Engineer: Which surface does this minibinder cover on its target, the bacterial cupin fold metalloprotein WbuC?

The target sequence is: MPNSLPNPTGDVFVLDELILSKGKSTSRKSSRLRMIQPVQRSQKAKVQRLLNFLQPGTYIRPHCHPLKQATESVCLLSGHLEVLIFNSHGSIHTRHHLTPTSPLIDIEPGVWHGMIVQAPDTVIFEVKKGPYNPKTDKKFASWSPEEGSPDVKEFLARLQKG

The starting binder, 63 residues long, is: SEEAELLREILEERIEEAKGDVIDMIKNLNDDDRGKEIYNYGEEHLAIAKAYLASLIARYKAV

In silico complex, binder last:
Amino acid sequence: MPNSLPNPTGDVFVLDELILSKGKSTSRKSSRLRMIQPVQRSQKAKVQRLLNFLQPGTYIRPHCHPLKQATESVCLLSGHLEVLIFNSHGSIHTRHHLTPTSPLIDIEPGVWHGMIVQAPDTVIFEVKKGPYNPKTDKKFASWSPEEGSPDVKEFLARLQKG
Amino acid sequence: SEEAELLREILEERIEEAKGDVIDMIKNLNDDDRGKEIYNYGEEHLAIAKAYLASLIARYKAV
């Protein structure tokens, strides 16, 4: 299964129940327990816009965005997400709960962060610097396990507590 | 007209971006590096990207 759904086409994108249903159902079937719906019509777009459909247990490895001006906004549309801000050595500096009444966080380049999904069918909207280049988009935190590592389950459990 | 010239310029840029996407998707589908997270496209992604490119070209010709 691909990591993302196809880019939409046309001049105007509107989030509707069909897109929500497909994103949620595909994220439940994904081995990663998440699925991206791009909103940008091209991966060459200079501003990335995407929906991320998330299930509890998905592992988003702690990272920062190292490129100049690579800011990121995250807005909760439904569900519950915790955004963790880390010190450089891996301890949790702050924990931010995104909820319908406090839905938005914005993160500057170089800030180490991770996410814990707390509700099924959580949907977030992300805006970040483009164009998308998987080699330069993220720098992963060396103190965190790689995606697919047997250490992930214990690591996630530890992040839940702290 | 100014409106037609602006639309042509916009469509030219979108056509170039859409061509780049099709090229990248063809490379990704032919790459023996399947399972890597760099580009993870399927045949549906390519089919949609080709159709979008064709629609942009048709719009451009109609301006």

Analyst: Mainly two loop regions of the target, one from Pro2 to Asp11 and one from Arg41 to Lys44. The binder meets them with two helices and the loop that joins them. Every structure and binding effect here is computed, and none is measured. Each variant is built on the running best and compared with it, beginning with the starting binder.

Engineer: What happens with binder glutamate 17 to alanine and histidine 45 to methionine?

Analyst: Predicted binding is far weaker. Glu17, in the first helix, rests against target Lys44. His45, in the second, lies against target Pro2 and Pro6 and hydrogen bonds to the Ser4 backbone. The variant has no reliable placement on the target, and the two effects cannot be separated.

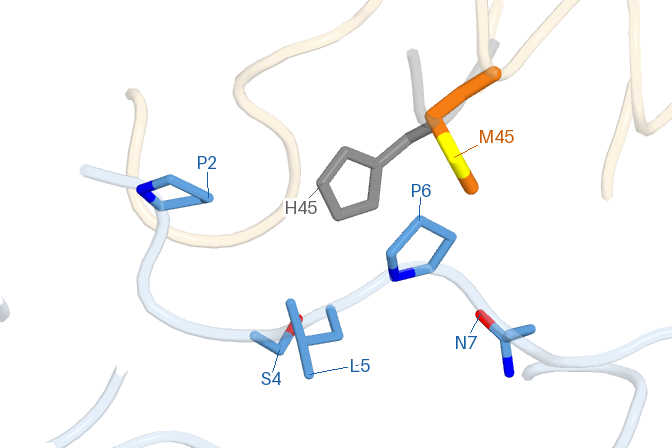
Histidine 45 to methionine, with the old side chain gray, the new one orange, and target residues including Pro2, Ser4 and Pro6 blue. These views use one predicted model apiece and draw its polar contacts as dashes; the text goes by what most predictions agree on, which may be fewer bonds.

Engineer: And arginine 59 to isoleucine, in the second helix?

Analyst: That is predicted to be very damaging. Arg59 forms a salt bridge with target Asp11, which a hydrocarbon side chain cannot replace. No convincing complex emerges, suggesting that this charge pair helps anchor the binder.

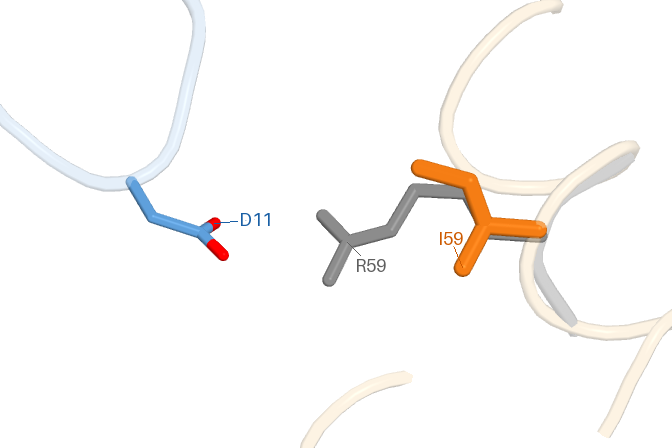
Arginine 59 to isoleucine, overlaid on the earlier pose beside target Asp11.

Engineer: What about histidine 45 to alanine with alanine 47 to glutamate?

Analyst: Predicted affinity is much lower. Ala45 still touches target Pro6 but loses Pro2 and the Ser4 hydrogen bond, while position 47 has no steady contact either way. Binder Tyr41 gains a hydrogen bond to target Gln43, apparently too little to compensate. Losing histidine is the likelier cause, though it is not isolated.

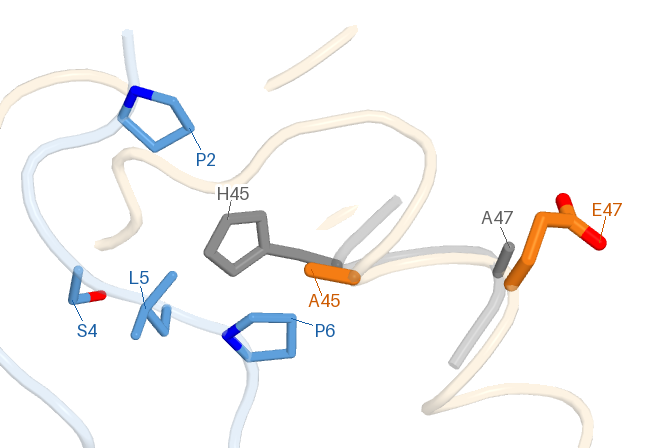
Histidine 45 to alanine and alanine 47 to glutamate, with target Pro2, Ser4 and Pro6.

Engineer: How does isoleucine 38 to valine fare with histidine 45 to glutamate?

Analyst: It is predicted to bind far worse. In the starting binder, Ile38 in the loop only grazes target Tyr132, so removing the well-connected His45 ring may matter more. The variant's placement is too uncertain to show new contacts.

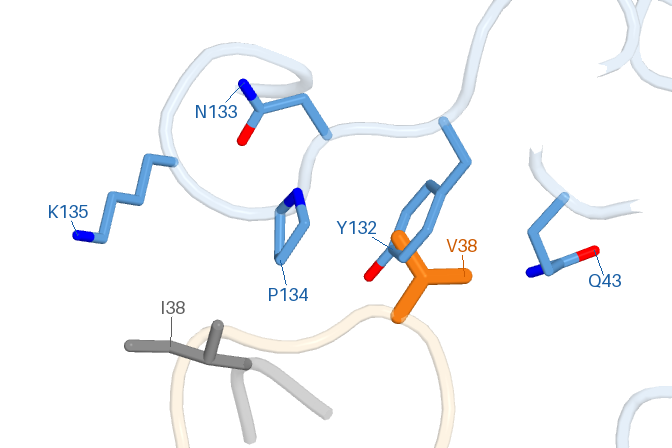
Isoleucine 38 to valine, overlaid on the earlier pose near target Gln43, Tyr132 and Pro134.

Engineer: What comes of glutamate 17 to aspartate and glutamate 37 to tyrosine?

Analyst: Predicted binding is stronger, and this becomes the running best. Asp17 keeps the contact with target Lys44. In the binder loop, Glu37 only skims the target, whereas Tyr37 lies against target Pro134 and hydrogen bonds through its backbone to target Asn3. The backbone of binder Gly35 also gains a bond to Asn3. An aromatic ring suits a proline surface, although either mutation could contribute.

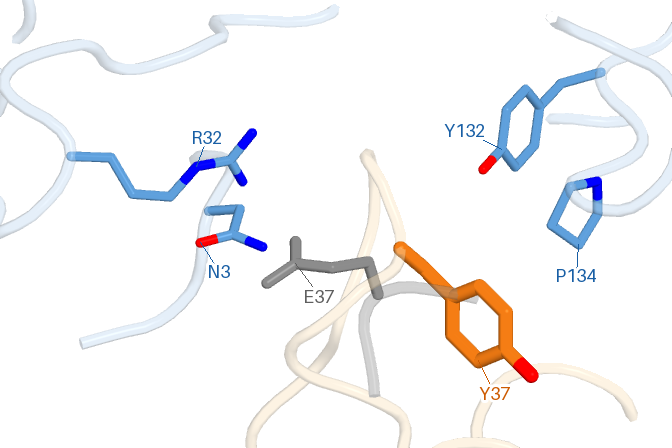
Glutamate 37 to tyrosine, with target Asn3, Arg32, Tyr132 and Pro134.

Engineer: And tyrosine 52 to lysine, in the second helix?

Analyst: It is expected to hurt. Tyr52 sits against target Thr9 and Arg41. Lysine keeps Thr9 but exchanges the packing against Arg41 for a hydrogen bond to its backbone. The broad ring probably fits better, and a positive charge beside arginine may be unfavorable.

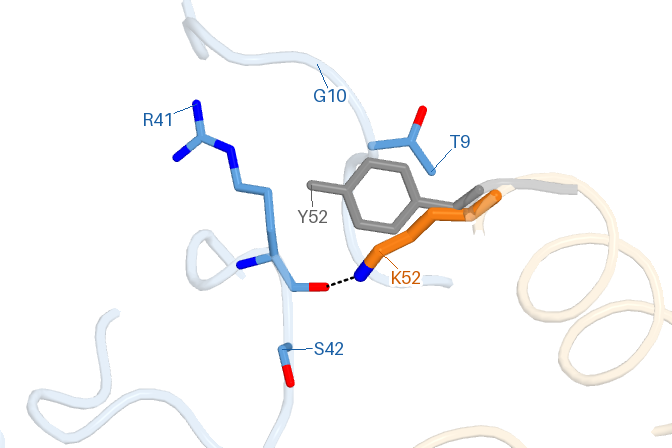
Tyrosine 52 to lysine, with target Thr9 and Arg41.

Engineer: What about aspartate 24 to glutamate with alanine 54 to lysine?

Analyst: Predicted affinity is lower. Asp24, in the first helix, makes a salt bridge with target Lys44, which Glu24 hardly contacts despite having the same charge. Position 54, in the second helix, has no lasting contact before or after. The longer acid may misplace the charge, though Lys54 could also play a part.

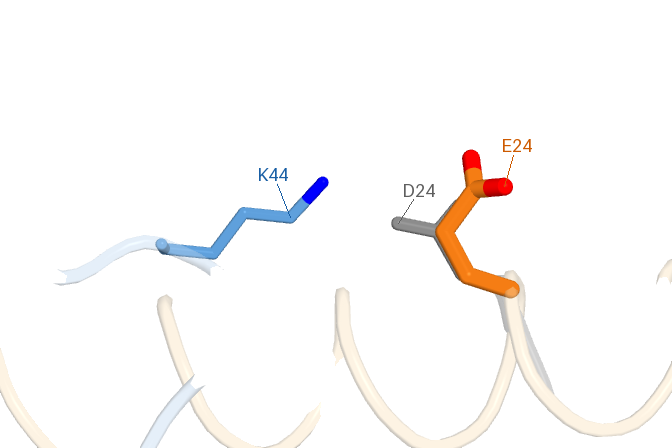
Aspartate 24 to glutamate, beside target Lys44.

Engineer: Take isoleucine 48 to serine with arginine 59 to glutamate.

Analyst: The pair is predicted to be highly damaging, and the binder finds no dependable position. Ile48, in the second helix, gives target Pro6 a nonpolar partner, a role that small, polar serine should fill poorly. Glu59 would face target Asp11 with a like charge in place of a salt bridge.

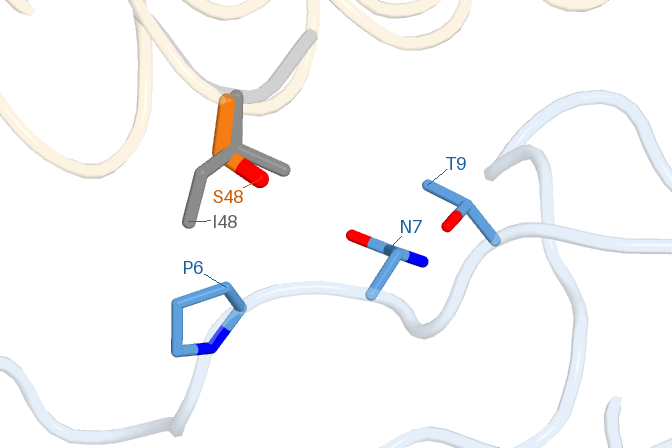
Isoleucine 48 to serine, overlaid on the earlier pose near target Pro6, Asn7 and Thr9.

Engineer: And tyrosine 52 to threonine with arginine 59 to lysine?

Analyst: Predicted binding is much weaker, again without a trustworthy complex. Threonine is probably too short to span target Thr9 and Arg41. Lysine keeps the charge but lacks arginine's forked tip for pairing with target Asp11. Whether lysine alone would serve remains unknown.

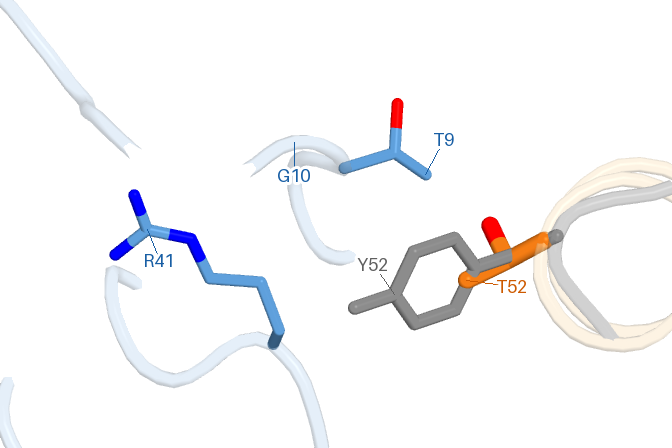
Tyrosine 52 to threonine, overlaid on the earlier pose near target Thr9, Gly10 and Arg41.

Engineer: How about aspartate 21 to leucine with tyrosine 41 to threonine?

Analyst: This variant is predicted to bind far worse. Asp21, in the first helix, nestles against target Ser42 and hydrogen bonds to it and to the Gln43 backbone. Leucine's side chain can make neither bond. Binder Tyr41 only brushes target Gln43, which points toward position 21, but there is no reliable structure to check that against.

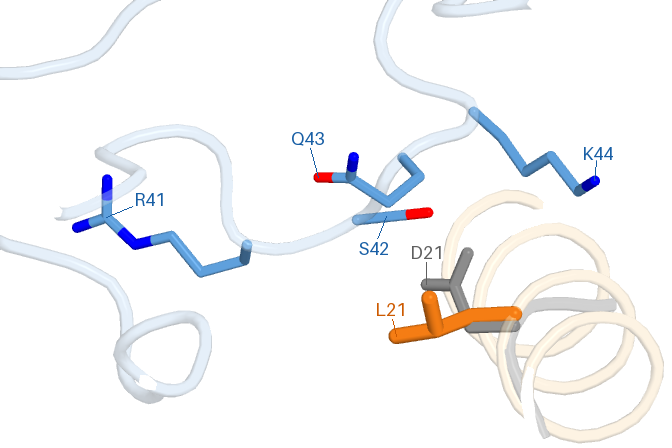
Aspartate 21 to leucine, overlaid on the earlier pose near target Ser42 and Gln43.

Engineer: What happens with glycine 42 to aspartate and lysine 61 to glutamate?

Analyst: Together they are predicted to be advantageous, and both join the running best. Gly42, in the binder loop, scarcely reaches target Pro2, while aspartate supplies a side chain that rests on it. Position 61, in the second helix, makes no steady contact in either form. The added packing may explain the gain, but so might the more negative overall charge.

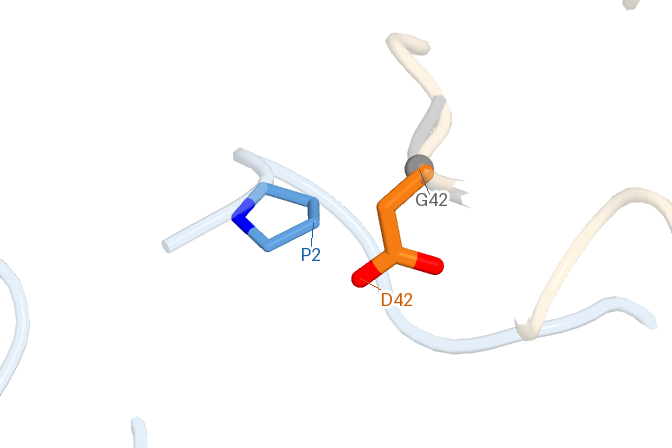
Glycine 42 to aspartate, beside target Pro2.

Engineer: And aspartate 24 to isoleucine?

Analyst: Predicted affinity is lower. The salt bridge with target Lys44 gives way to a glancing contact, and binder Ile38 shifts its packing from target Ile36 to Lys138. Both replacements at position 24 lose the bridge, suggesting that aspartate's charge and length each matter.

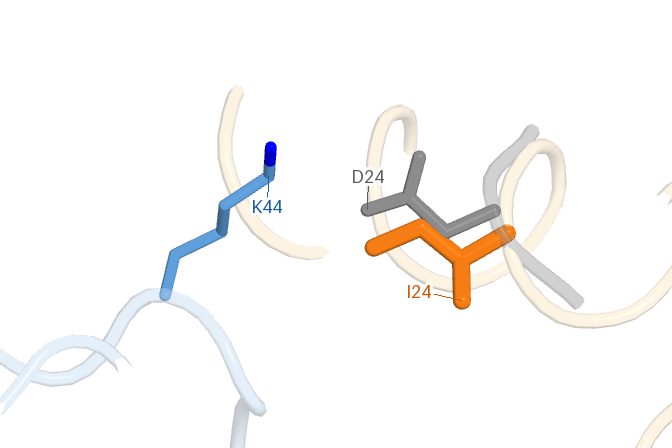
Aspartate 24 to isoleucine, beside target Lys44.

Engineer: What about isoleucine 38 to glutamate?

Analyst: That mutation is expected to help, and it is carried forward. Ile38 by now lies against target Ile36 and Tyr132. Glutamate instead forms salt bridges with target Arg32, Arg34 and Lys138, and the backbone of binder Asn40 gains a hydrogen bond to target Ser4. Pairing with this basic cluster seems worth more than the nonpolar contact it replaces.

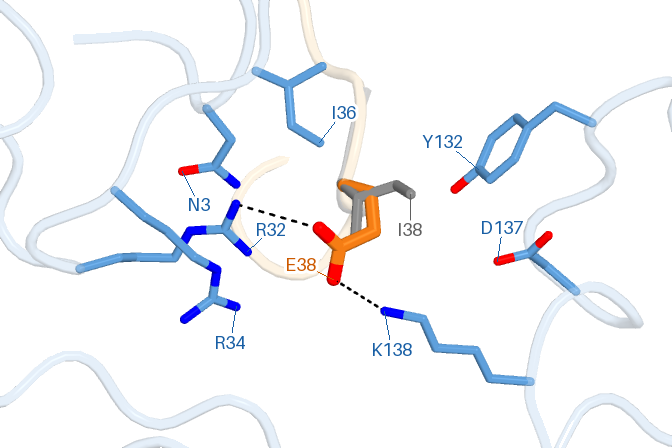
Isoleucine 38 to glutamate, among target Arg32, Arg34, Ile36, Tyr132 and Lys138.

Engineer: How does histidine 45 to serine fare?

Analyst: It is predicted to bind worse. Serine retains target Pro6 but loses Pro2 and the bond to the Ser4 backbone, although binder Glu38 picks up contact with target Tyr132. This single mutation supports the idea that histidine provides both reach and hydrogen bonding.

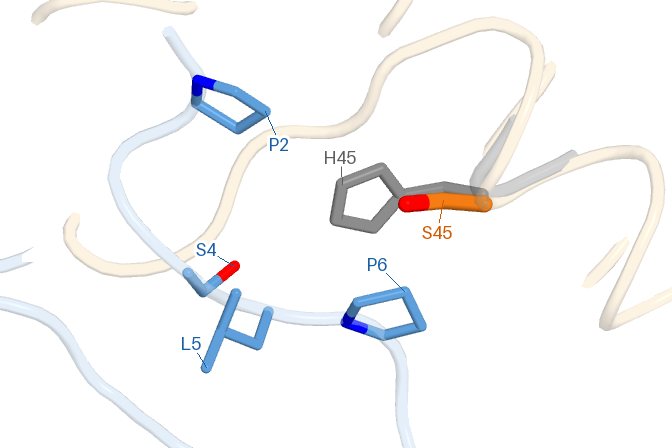
Histidine 45 to serine, with target Pro2, Ser4 and Pro6.

Engineer: And glutamate 38 to tryptophan with histidine 45 to alanine?

Analyst: Predicted binding is far weaker. Trp38 settles against target Ile36 and Tyr132 without the salt bridges, and Ala45 keeps only target Pro6. Binder Asn40 also loses a hydrogen bond to the backbone of target Asn3. Both mutations probably contribute.

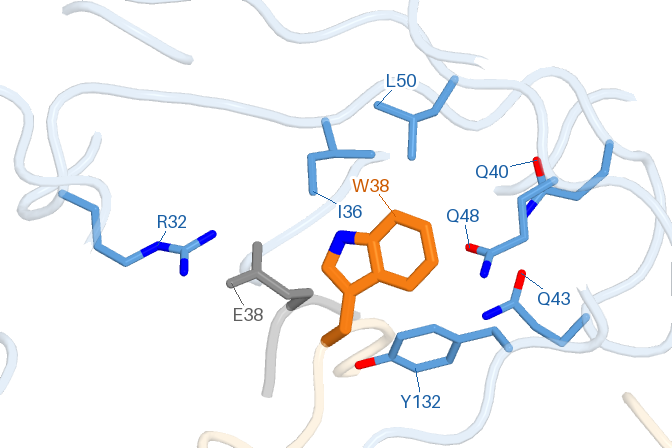
Glutamate 38 to tryptophan, with target Arg32, Ile36 and Tyr132.

Engineer: What about glutamate 38 to leucine?

Analyst: It is expected to hurt. Leucine trades the salt bridges for contact with target Ile36 and Tyr132, and the backbone bond from binder Asn40 to target Ser4 disappears. It behaves much like isoleucine, reinforcing the case for an acid here.

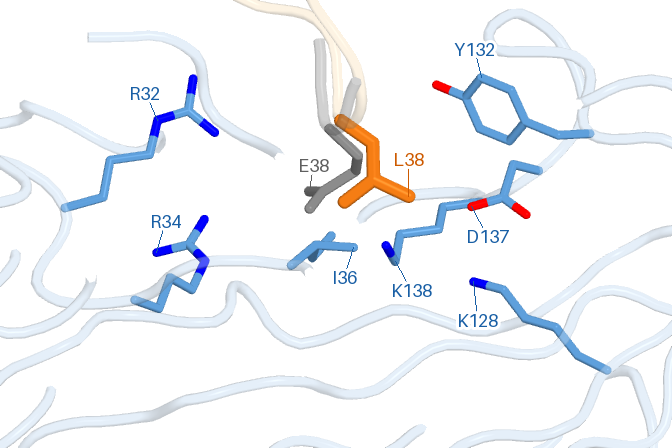
Glutamate 38 to leucine, among target Arg32, Arg34, Ile36, Tyr132 and Lys138.

Engineer: And glutamate 38 to lysine with tyrosine 41 to phenylalanine?

Analyst: Predicted affinity is much lower, with no credible bound arrangement. Lys38 would bring a positive charge to target Arg32, Arg34 and Lys138, so repulsion is plausible. Binder Tyr41 only lightly meets target Pro2 and Gln43, but an effect from losing its hydroxyl cannot be excluded.

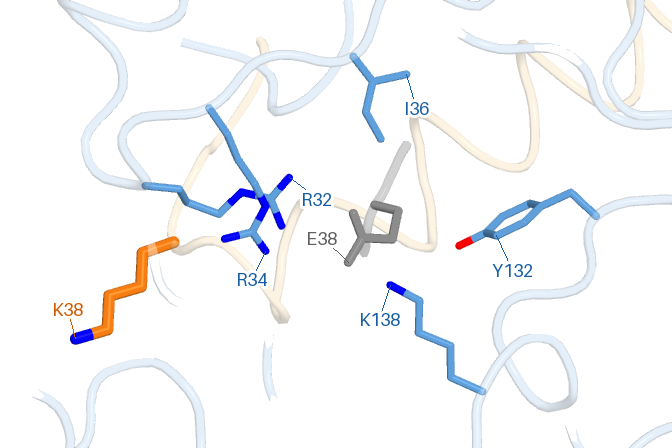
Glutamate 38 to lysine, overlaid on the earlier pose near target Arg32, Arg34 and Lys138.

Engineer: Which design is best overall?

Analyst: The one carrying Asp17, Tyr37, Glu38, Asp42 and Glu61. It is predicted to bind far better than the start, and its interface is modelled with confidence.

Its sequence is: SEEAELLREILEERIEDAKGDVIDMIKNLNDDDRGKYEYNYDEEHLAIAKAYLASLIARYEAV

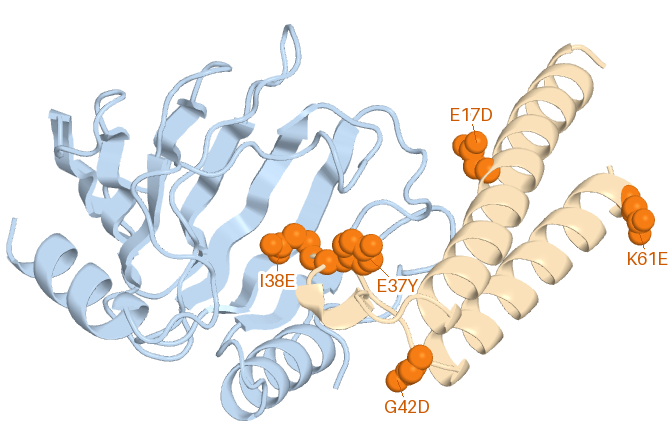
The whole final complex, with the target pale blue, the binder pale orange, and side chains that differ from the start as orange spheres.

Engineer: So what does this target want from a binder?

Analyst: The predictions favor well-placed complementary charges: glutamate at binder position 38 for target Arg32, Arg34 and Lys138, aspartate at 24 for target Lys44, and arginine at 59 for target Asp11. They also favor rings along the second helix, with histidine at 45 for target Pro2, Ser4 and Pro6, and tyrosine at 52 for target Thr9 and Arg41.

Paired mutations give less direct support to a hydrogen-bonding Asp21 and to Tyr37, Asp42 and Ile48, which each cover a target proline. Binder Arg14, Tyr39 and Asn40 also line the interface, but no variant changes them.

The predictions argue against nonpolar or positive side chains at 38, a longer or uncharged one at 24, and replacing His45, Tyr52 or Arg59. Keeping a charge may not be enough, because the side chain also has to put it where the target's partner sits.